# Mutating a minibinder against an rRNA maturation factor

Our target is an rRNA maturation factor from the Microgenomates group, possibly just one domain of it.

Target sequence: MLKVLIKKQSNYPISNLKIRKTLEAFFEKHGMVSDSVVYVSIVGEKTMLELARKYLGEKNTLHNVLSFTEGETKGEFVYPNDKMLRLGEIILCYPKIFSEAKEEGVMIEKKALDLVEHAGLHLMGIHHE

Starting binder: NDLLEALNASEIEMADEFDDVFSTAQDKILMSDDPEVFKQAFEGAKAGFKALIEKYKDYKDEKVYKEIVKKNTKRGKDLEKLYLKKKKEAEANQ

Modelled complex:
Amino acid sequence: MLKVLIKKQSNYPISNLKIRKTLEAFFEKHGMVSDSVVYVSIVGEKTMLELARKYLGEKNTLHNVLSFTEGETKGEFVYPNDKMLRLGEIILCYPKIFSEAKEEGVMIEKKALDLVEHAGLHLMGIHHE
Amino acid sequence: NDLLEALNASEIEMADEFDDVFSTAQDKILMSDDPEVFKQAFEGAKAGFKALIEKYKDYKDEKVYKEIVKKNTKRGKDLEKLYLKKKKEAEANQ
């Protein structure tokens, strides 16, 4: 069972329902076997720049999405005090996604959900294969 | 968010359905330059909110339902404001 916890800094028009369903379908397709939780935050430019500065050491790069795993592991560990696997956090920058969607001639939702799936790949460690 | 953490699964589902109506309409209005498209998106949102209010009417006396409806009533007003802005912009570009 995937639990998706969604927080928005403002009334950003990216559907919580569709983000939740997209992540649920994505992790099911990729063989999720443990009860898991993922956090999704939808933020503005200031917050995204702060996160990039704080966690990536970047000063002037505005990302459309960032994702952070709960840690580096060779594999999964059993957590005696925790019943759920914490996959990590996905951070979406609404103003950047809006700007890119406008340039590309696509809906904001389409752009955002594609980014959510891409971030899902990072959380599952697919790049380690 | 404290509100999301206070909600049970049924309340989250209800809140998410209202959020989906709002988010879908705002996206279409923001991203389309076709007045018929953003007019239909606004009318679709009004109809969608009305349908959800009816769908969940058995919860009408509950605090969480009232708060969700109040929030989305404001969102409906914001959508109308956005629609009228887009309509004026489309007329100015003729």

Every structure and binding outcome here is a computed prediction, and none has been measured.

## Step 1: L4I+D16Y+S23Y+M31I

The L4I+D16Y+S23Y+M31I variant is predicted to bind far worse than the starting design, our reference. The model cannot place it reliably, so we reason from the old contacts. Binder Asp16 forms a salt bridge with target Arg20, which tyrosine cannot replace. Binder Ser23 lies against target Pro13, Ile14 and Ser15, where a ring may not fit, and binder Met31 nestles among target Phe98, Ala101, Lys102 and Ile108.

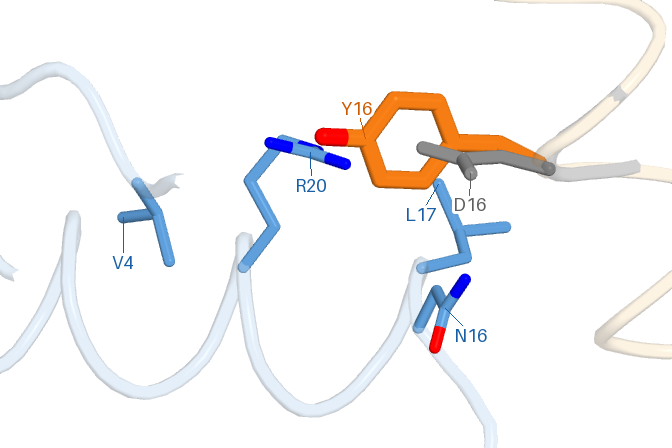
D16Y laid onto the earlier pose near target Asn16, Leu17 and Arg20, with the old side chain gray, the new one orange and target residues blue. Dashes in these pictures mark polar contacts in a single prediction; the text goes by what most predictions agree on, which may be fewer bonds.

## Step 2: N1E+D16W+S23I+L30F

Once N1E+D16W+S23I+L30F is introduced, the modelled interaction weakens sharply, and no dependable complex emerges. Again we remove the charge facing target Arg20 and enlarge binder position 23. Binder Leu30, which rests on target Phe98, also grows, so we cannot single out a cause.

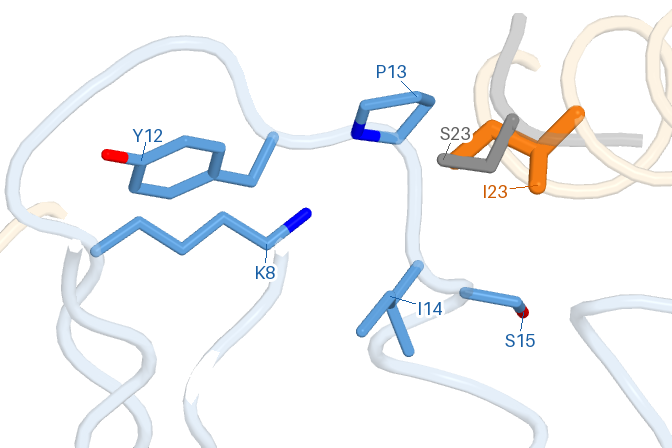
S23I beside target Pro13, Ile14 and Ser15.

## Step 3: D16N+D19E+F22P+L30H

With D16N+D19E+F22P+L30H, the binder is likely much looser than the reference, and it docks differently. Its new Asn16 hydrogen-bonds to target Arg20 and the Ile6 backbone, but the salt bridge is gone. Binder Glu19 hydrogen-bonds to target Asn16 without the bridge to target Lys8 that Asp19 made. Binder Pro22 and His30 find no lasting partner, and the proline may distort the first helix.

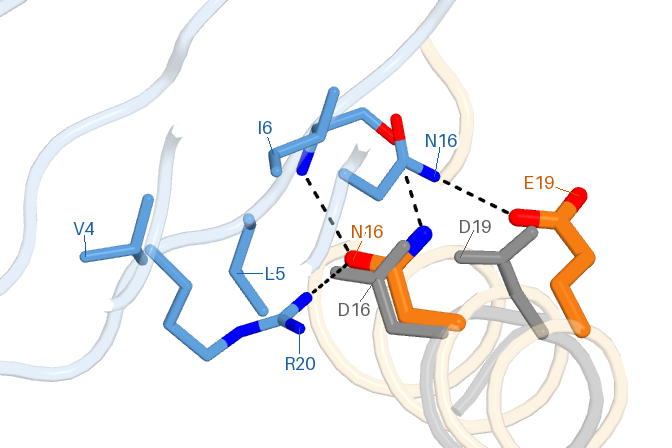
D16N and D19E near target Ile6, Asn16 and Arg20, with the old binder laid onto the new pose.

## Step 4: I12A+D20S+D27F

Relative to the reference, I12A+D20S+D27F seems to strongly disfavor complex formation, leaving the predicted placement uncertain. Look at the binder aspartates we give up. Asp20 pairs with target Lys18 and hydrogen-bonds to target Ser15. Asp27 hydrogen-bonds to the backbone of target Ile108 and Glu109, at the start of a helix, where exposed amides typically welcome a carboxylate. Phenylalanine cannot make those bonds.

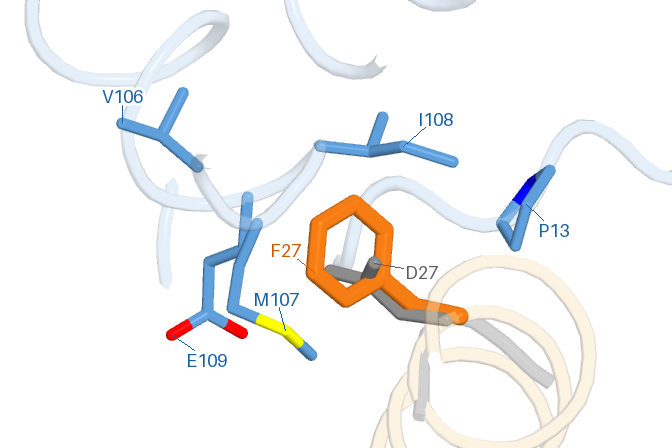
D27F laid onto the earlier pose beside target Met107, Ile108 and Glu109.

## Step 5: I12D+K28V+R75A

The predicted affinity with I12D+K28V+R75A trails the reference by a wide margin, with no trustworthy docking. In the reference, binder Ile12 grazes target Arg20, binder Lys28 leans on target Met107, and binder Arg75 hydrogen-bonds to target Asn11. Shortening the last two may cost those contacts, though that hardly explains so large a drop.

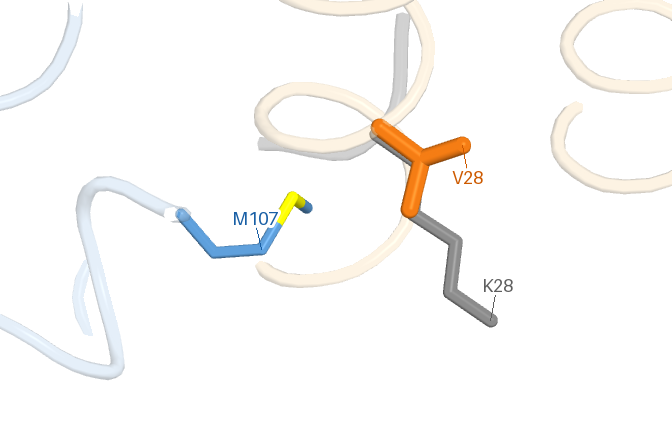
K28V beside target Met107.

## Step 6: D16F+D19S+R75H

Given D16F+D19S+R75H, the model expects greatly diminished binding and settles on no clear arrangement. We remove the carboxylates that pair with target Arg20 and Lys8, along with the arginine that reaches target Asn11. Lost charge pairing is a plausible reason.

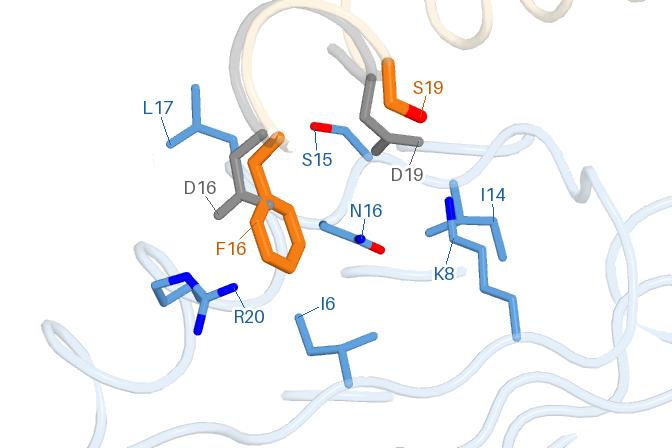
D16F and D19S laid onto the earlier pose near target Lys8, Asn16, Leu17 and Arg20.

## Step 7: D19S+S23Y+D27G

The D19S+S23Y+D27G variant is expected to bind far worse, and its position on the target is unresolved. Serine cannot form a salt bridge with target Lys8, and tyrosine may crowd the loop around target Pro13. Glycine has no side chain to reach the backbone of target Ile108 and Glu109.

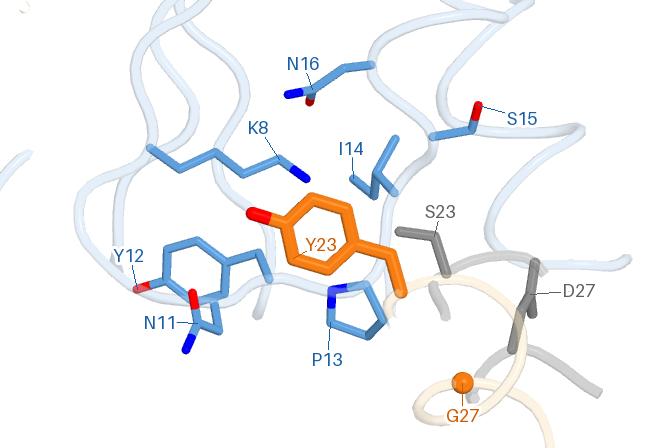
S23Y and D27G, with target Pro13, Ile14, Ser15 and neighboring residues.

## Step 8: L3V

Once L3V is introduced, the predicted interaction strengthens, and this becomes our reference. Binder position 3 sits in a loop at the start of the chain, and neither leucine nor valine holds a contact with the target. The contacts do not explain this gain.

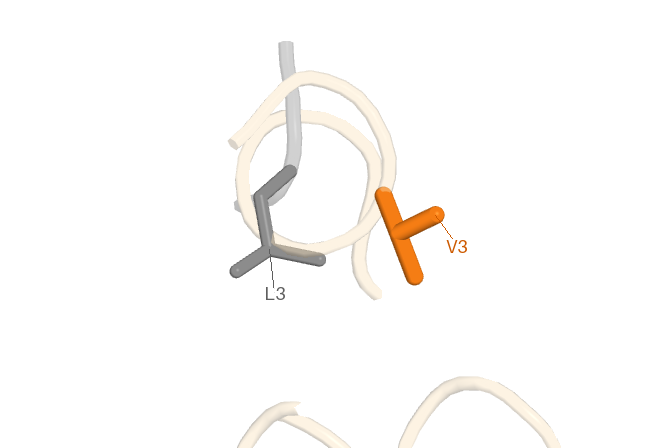
L3V, with no target residue close enough to be drawn.

## Step 9: D16A+F22A+D27M+K71A

With D16A+F22A+D27M+K71A, the binder is likely far looser than the reference, and the model offers no firm complex. Binder Phe22 and Lys71 both meet target Asn11, the lysine only faintly. The larger cost is probably losing the carboxylates that engage target Arg20 and the backbone of target Ile108 and Glu109.

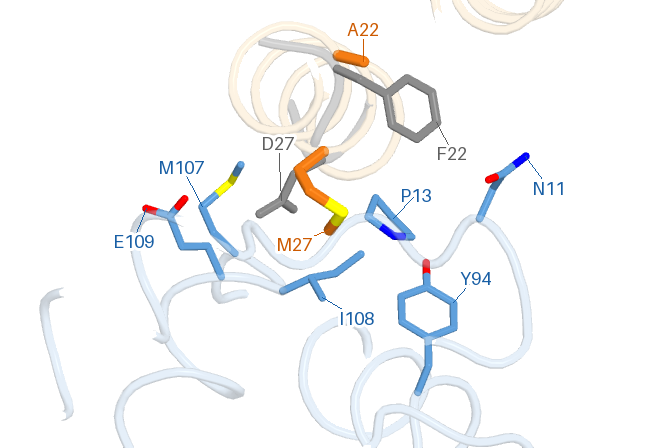
D27M and F22A laid onto the earlier pose near target Asn11, Pro13, Ile108 and Glu109.

## Step 10: S23A+A45G+D78A

Relative to the reference, S23A+A45G+D78A seems to favor complex formation in the model, so we carry all three forward. Binder Ala23 fits against target Pro13, Ile14 and Ser15, just as serine did. Alanine is small and suits a helix, which may help in a tight spot. Binder positions 45 and 78 stay clear of the target, but we cannot exclude their contribution.

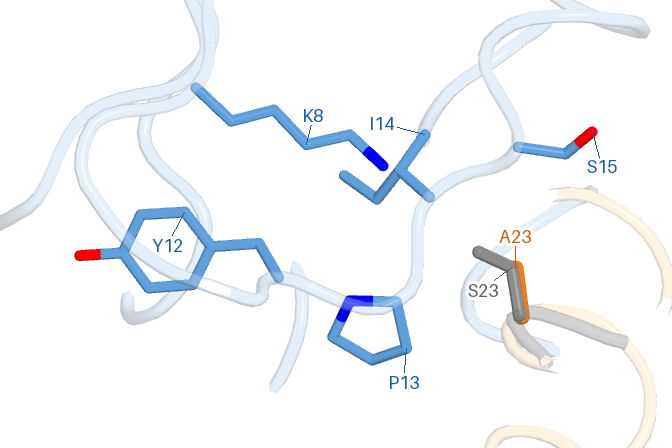
S23A against target Pro13, Ile14 and Ser15.

## Step 11: N1L+D2Q+L30F+K71N

The computed affinity with N1L+D2Q+L30F+K71N falls well short of the reference. Binder Phe30 still meets target Phe98, as leucine did. Binder Leu1 now rests on target Ser41, Gln2 takes over a glancing contact with target Lys7, and Asn71 loses touch with target Asn11. An unfavorable approach of binder Arg75 to target Lys8 even disappears. These contacts leave the drop unexplained.

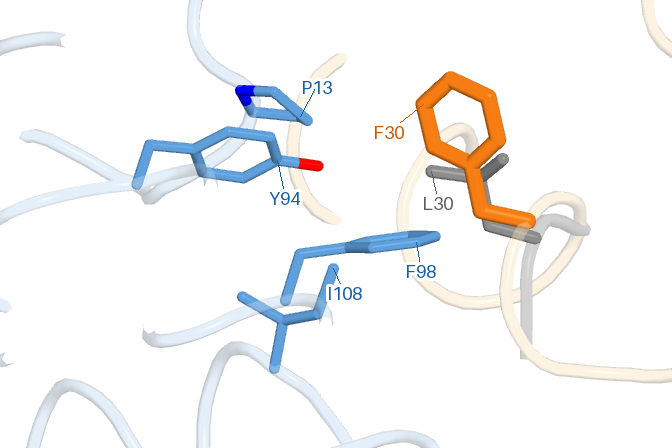
L30F near target Pro13, Tyr94, Phe98 and Ile108.

## Step 12: F22Y+Q26M+D58G+K71L

Given F22Y+Q26M+D58G+K71L, the model expects improved binding, and all four enter the reference. Binder Tyr22 keeps a ring against target Pro13 and trades contact with target Asn11 for a hydrogen bond to the target Ser10 backbone. Binder Met26 offers that proline a less polar neighbor than glutamine. Binder Leu71 brushes target Ser10, while Gly58 is away from the interface.

Elsewhere, binder Arg75 switches from target Asn11 to Ser10, binder Asp16 loses contact with target Asn16, and binder Asp20 nears the like-charged target Glu109. A better fit along the Ser10 to Pro13 loop may outweigh those costs, though no mutation is isolated.

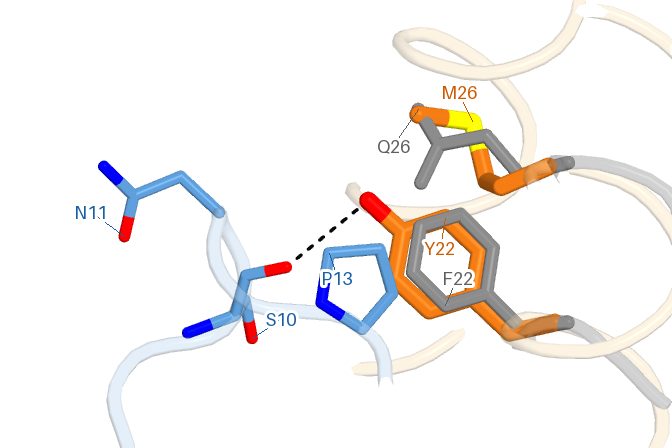
F22Y and Q26M beside target Ser10, Asn11 and Pro13.

## Step 13: D19L+D27N+L71R+R75E

The D19L+D27N+L71R+R75E variant is predicted to bind far worse, with no convincing placement. Leucine cannot reproduce binder Asp19's bonds to target Lys8 and the Asn16 backbone. Asparagine at binder position 27 keeps the shape but drops the charge, probably weakening the bonds to the target backbone. Both binder residues facing target Ser10 change too.

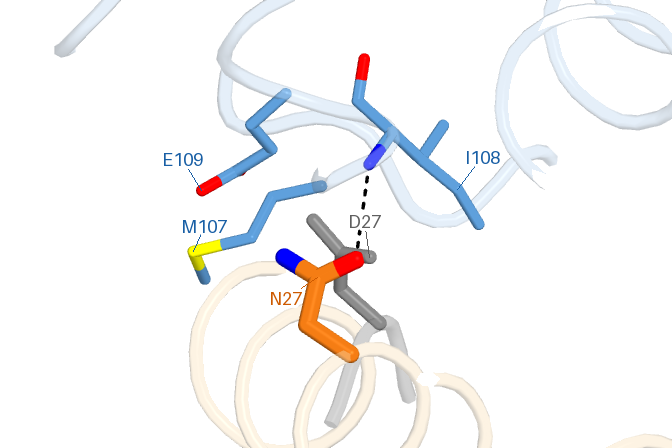
D27N beside target Met107, Ile108 and Glu109.

## Step 14: D20E+A23R+L30F

Once D20E+A23R+L30F is introduced, the modelled interaction weakens greatly and the docking becomes unreliable. Every side chain grows. Arginine probably overfills the space against target Pro13, Ile14 and Ser15, and glutamate may misalign the bonds to target Ser15 and Lys18. Phenylalanine replaces a leucine seated against target Phe98 and Ile108, although step 11 shows that a complex can be modelled with it.

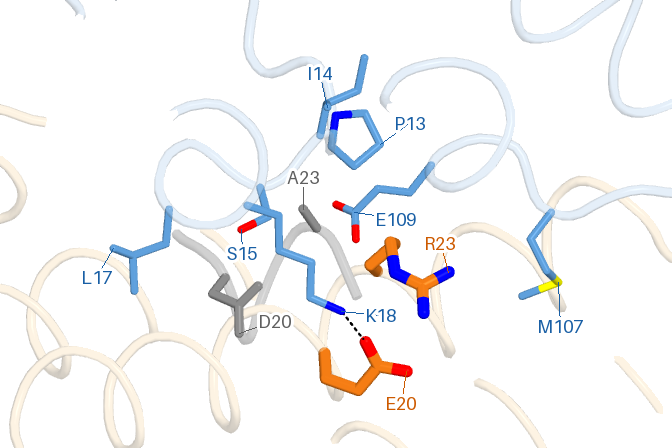
A23R and D20E near target Pro13, Ile14, Ser15, Lys18 and Glu109.

## Step 15: I12M+D19Y+M26R

With I12M+D19Y+M26R, the binder is likely much looser than the reference, and its orientation is undetermined. Binder Ile12 only skims target Arg20, so the other mutations are the likelier causes. Tyrosine removes the charge paired with target Lys8, and arginine puts a charge beside the nonpolar ring of target Pro13.

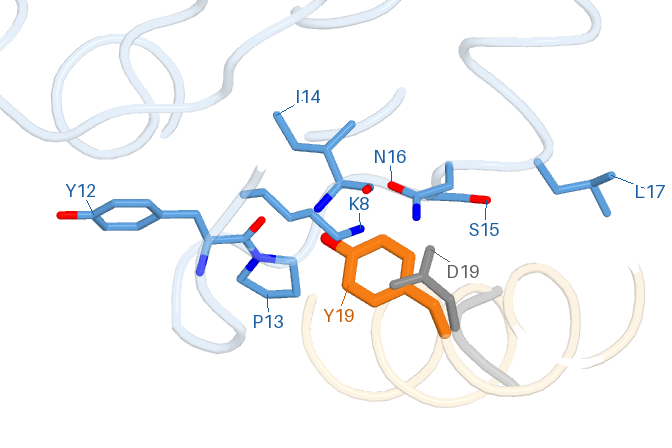
D19Y laid onto the earlier pose near target Lys8, Ser15 and Asn16.

## Step 16: Y22F+D27S+E67A

Relative to the reference, Y22F+D27S+E67A seems to disfavor complex formation heavily, and no credible complex is predicted. Phenylalanine lacks the hydroxyl for the target Ser10 backbone, but earlier references dock with it, and binder Glu67 has no regular target partner. That points toward D27S, since a short, neutral serine probably cannot hold the backbone of target Ile108 and Glu109.

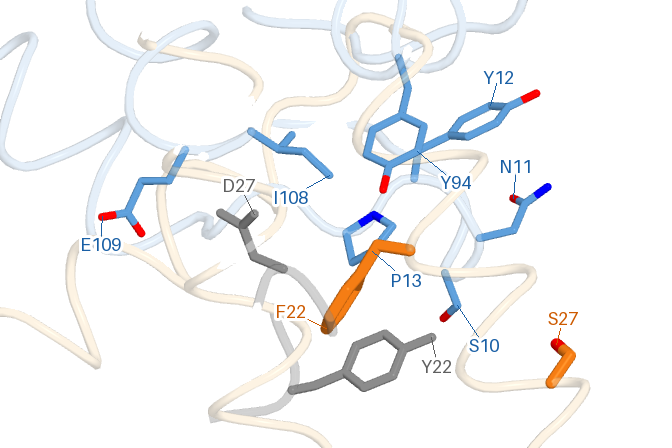
D27S and Y22F laid onto the earlier pose near target Ser10, Pro13, Ile108 and Glu109.

## What this target wants

Our best design comes from step 12 and carries L3V+F22Y+S23A+Q26M+A45G+D58G+K71L+D78A. It is predicted to bind far better than the start, with a confidently modelled interface.

Final binder: NDVLEALNASEIEMADEFDDVYATAMDKILMSDDPEVFKQAFEGGKAGFKALIEKYKGYKDEKVYKEIVKLNTKRGKALEKLYLKKKKEAEANQ

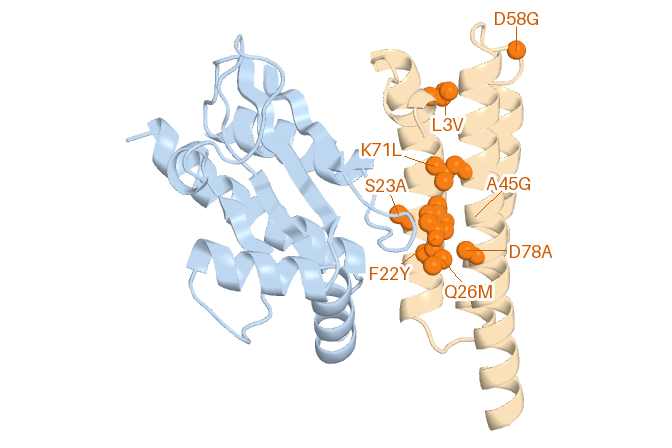
The whole final complex, with the target pale blue, the binder pale orange and side chains that differ from the start as orange spheres.

The predictions favor a first binder helix lined with aspartates: Asp16 for target Arg20, Asp19 for target Lys8, Asp20 for target Ser15 and Lys18, and Asp27 for the backbone of target Ile108 and Glu109. Every variant replacing one is predicted to bind far worse, though always with other mutations present.

Along the target's Ser10 to Ser15 loop, they favor a small binder residue at 23, such as alanine, with Tyr22 and Met26 against target Pro13 and Arg75 bonding to target Ser10. Farther along, binder Thr24 bonds to target Lys18 and binder Lys28 rests on target Met107. The nonpolar binder Leu30 and Met31 cover target Phe98 and Ile108.

On these predictions, avoid bulk at binder position 23, proline in the binding helix and, above all, giving up those aspartates.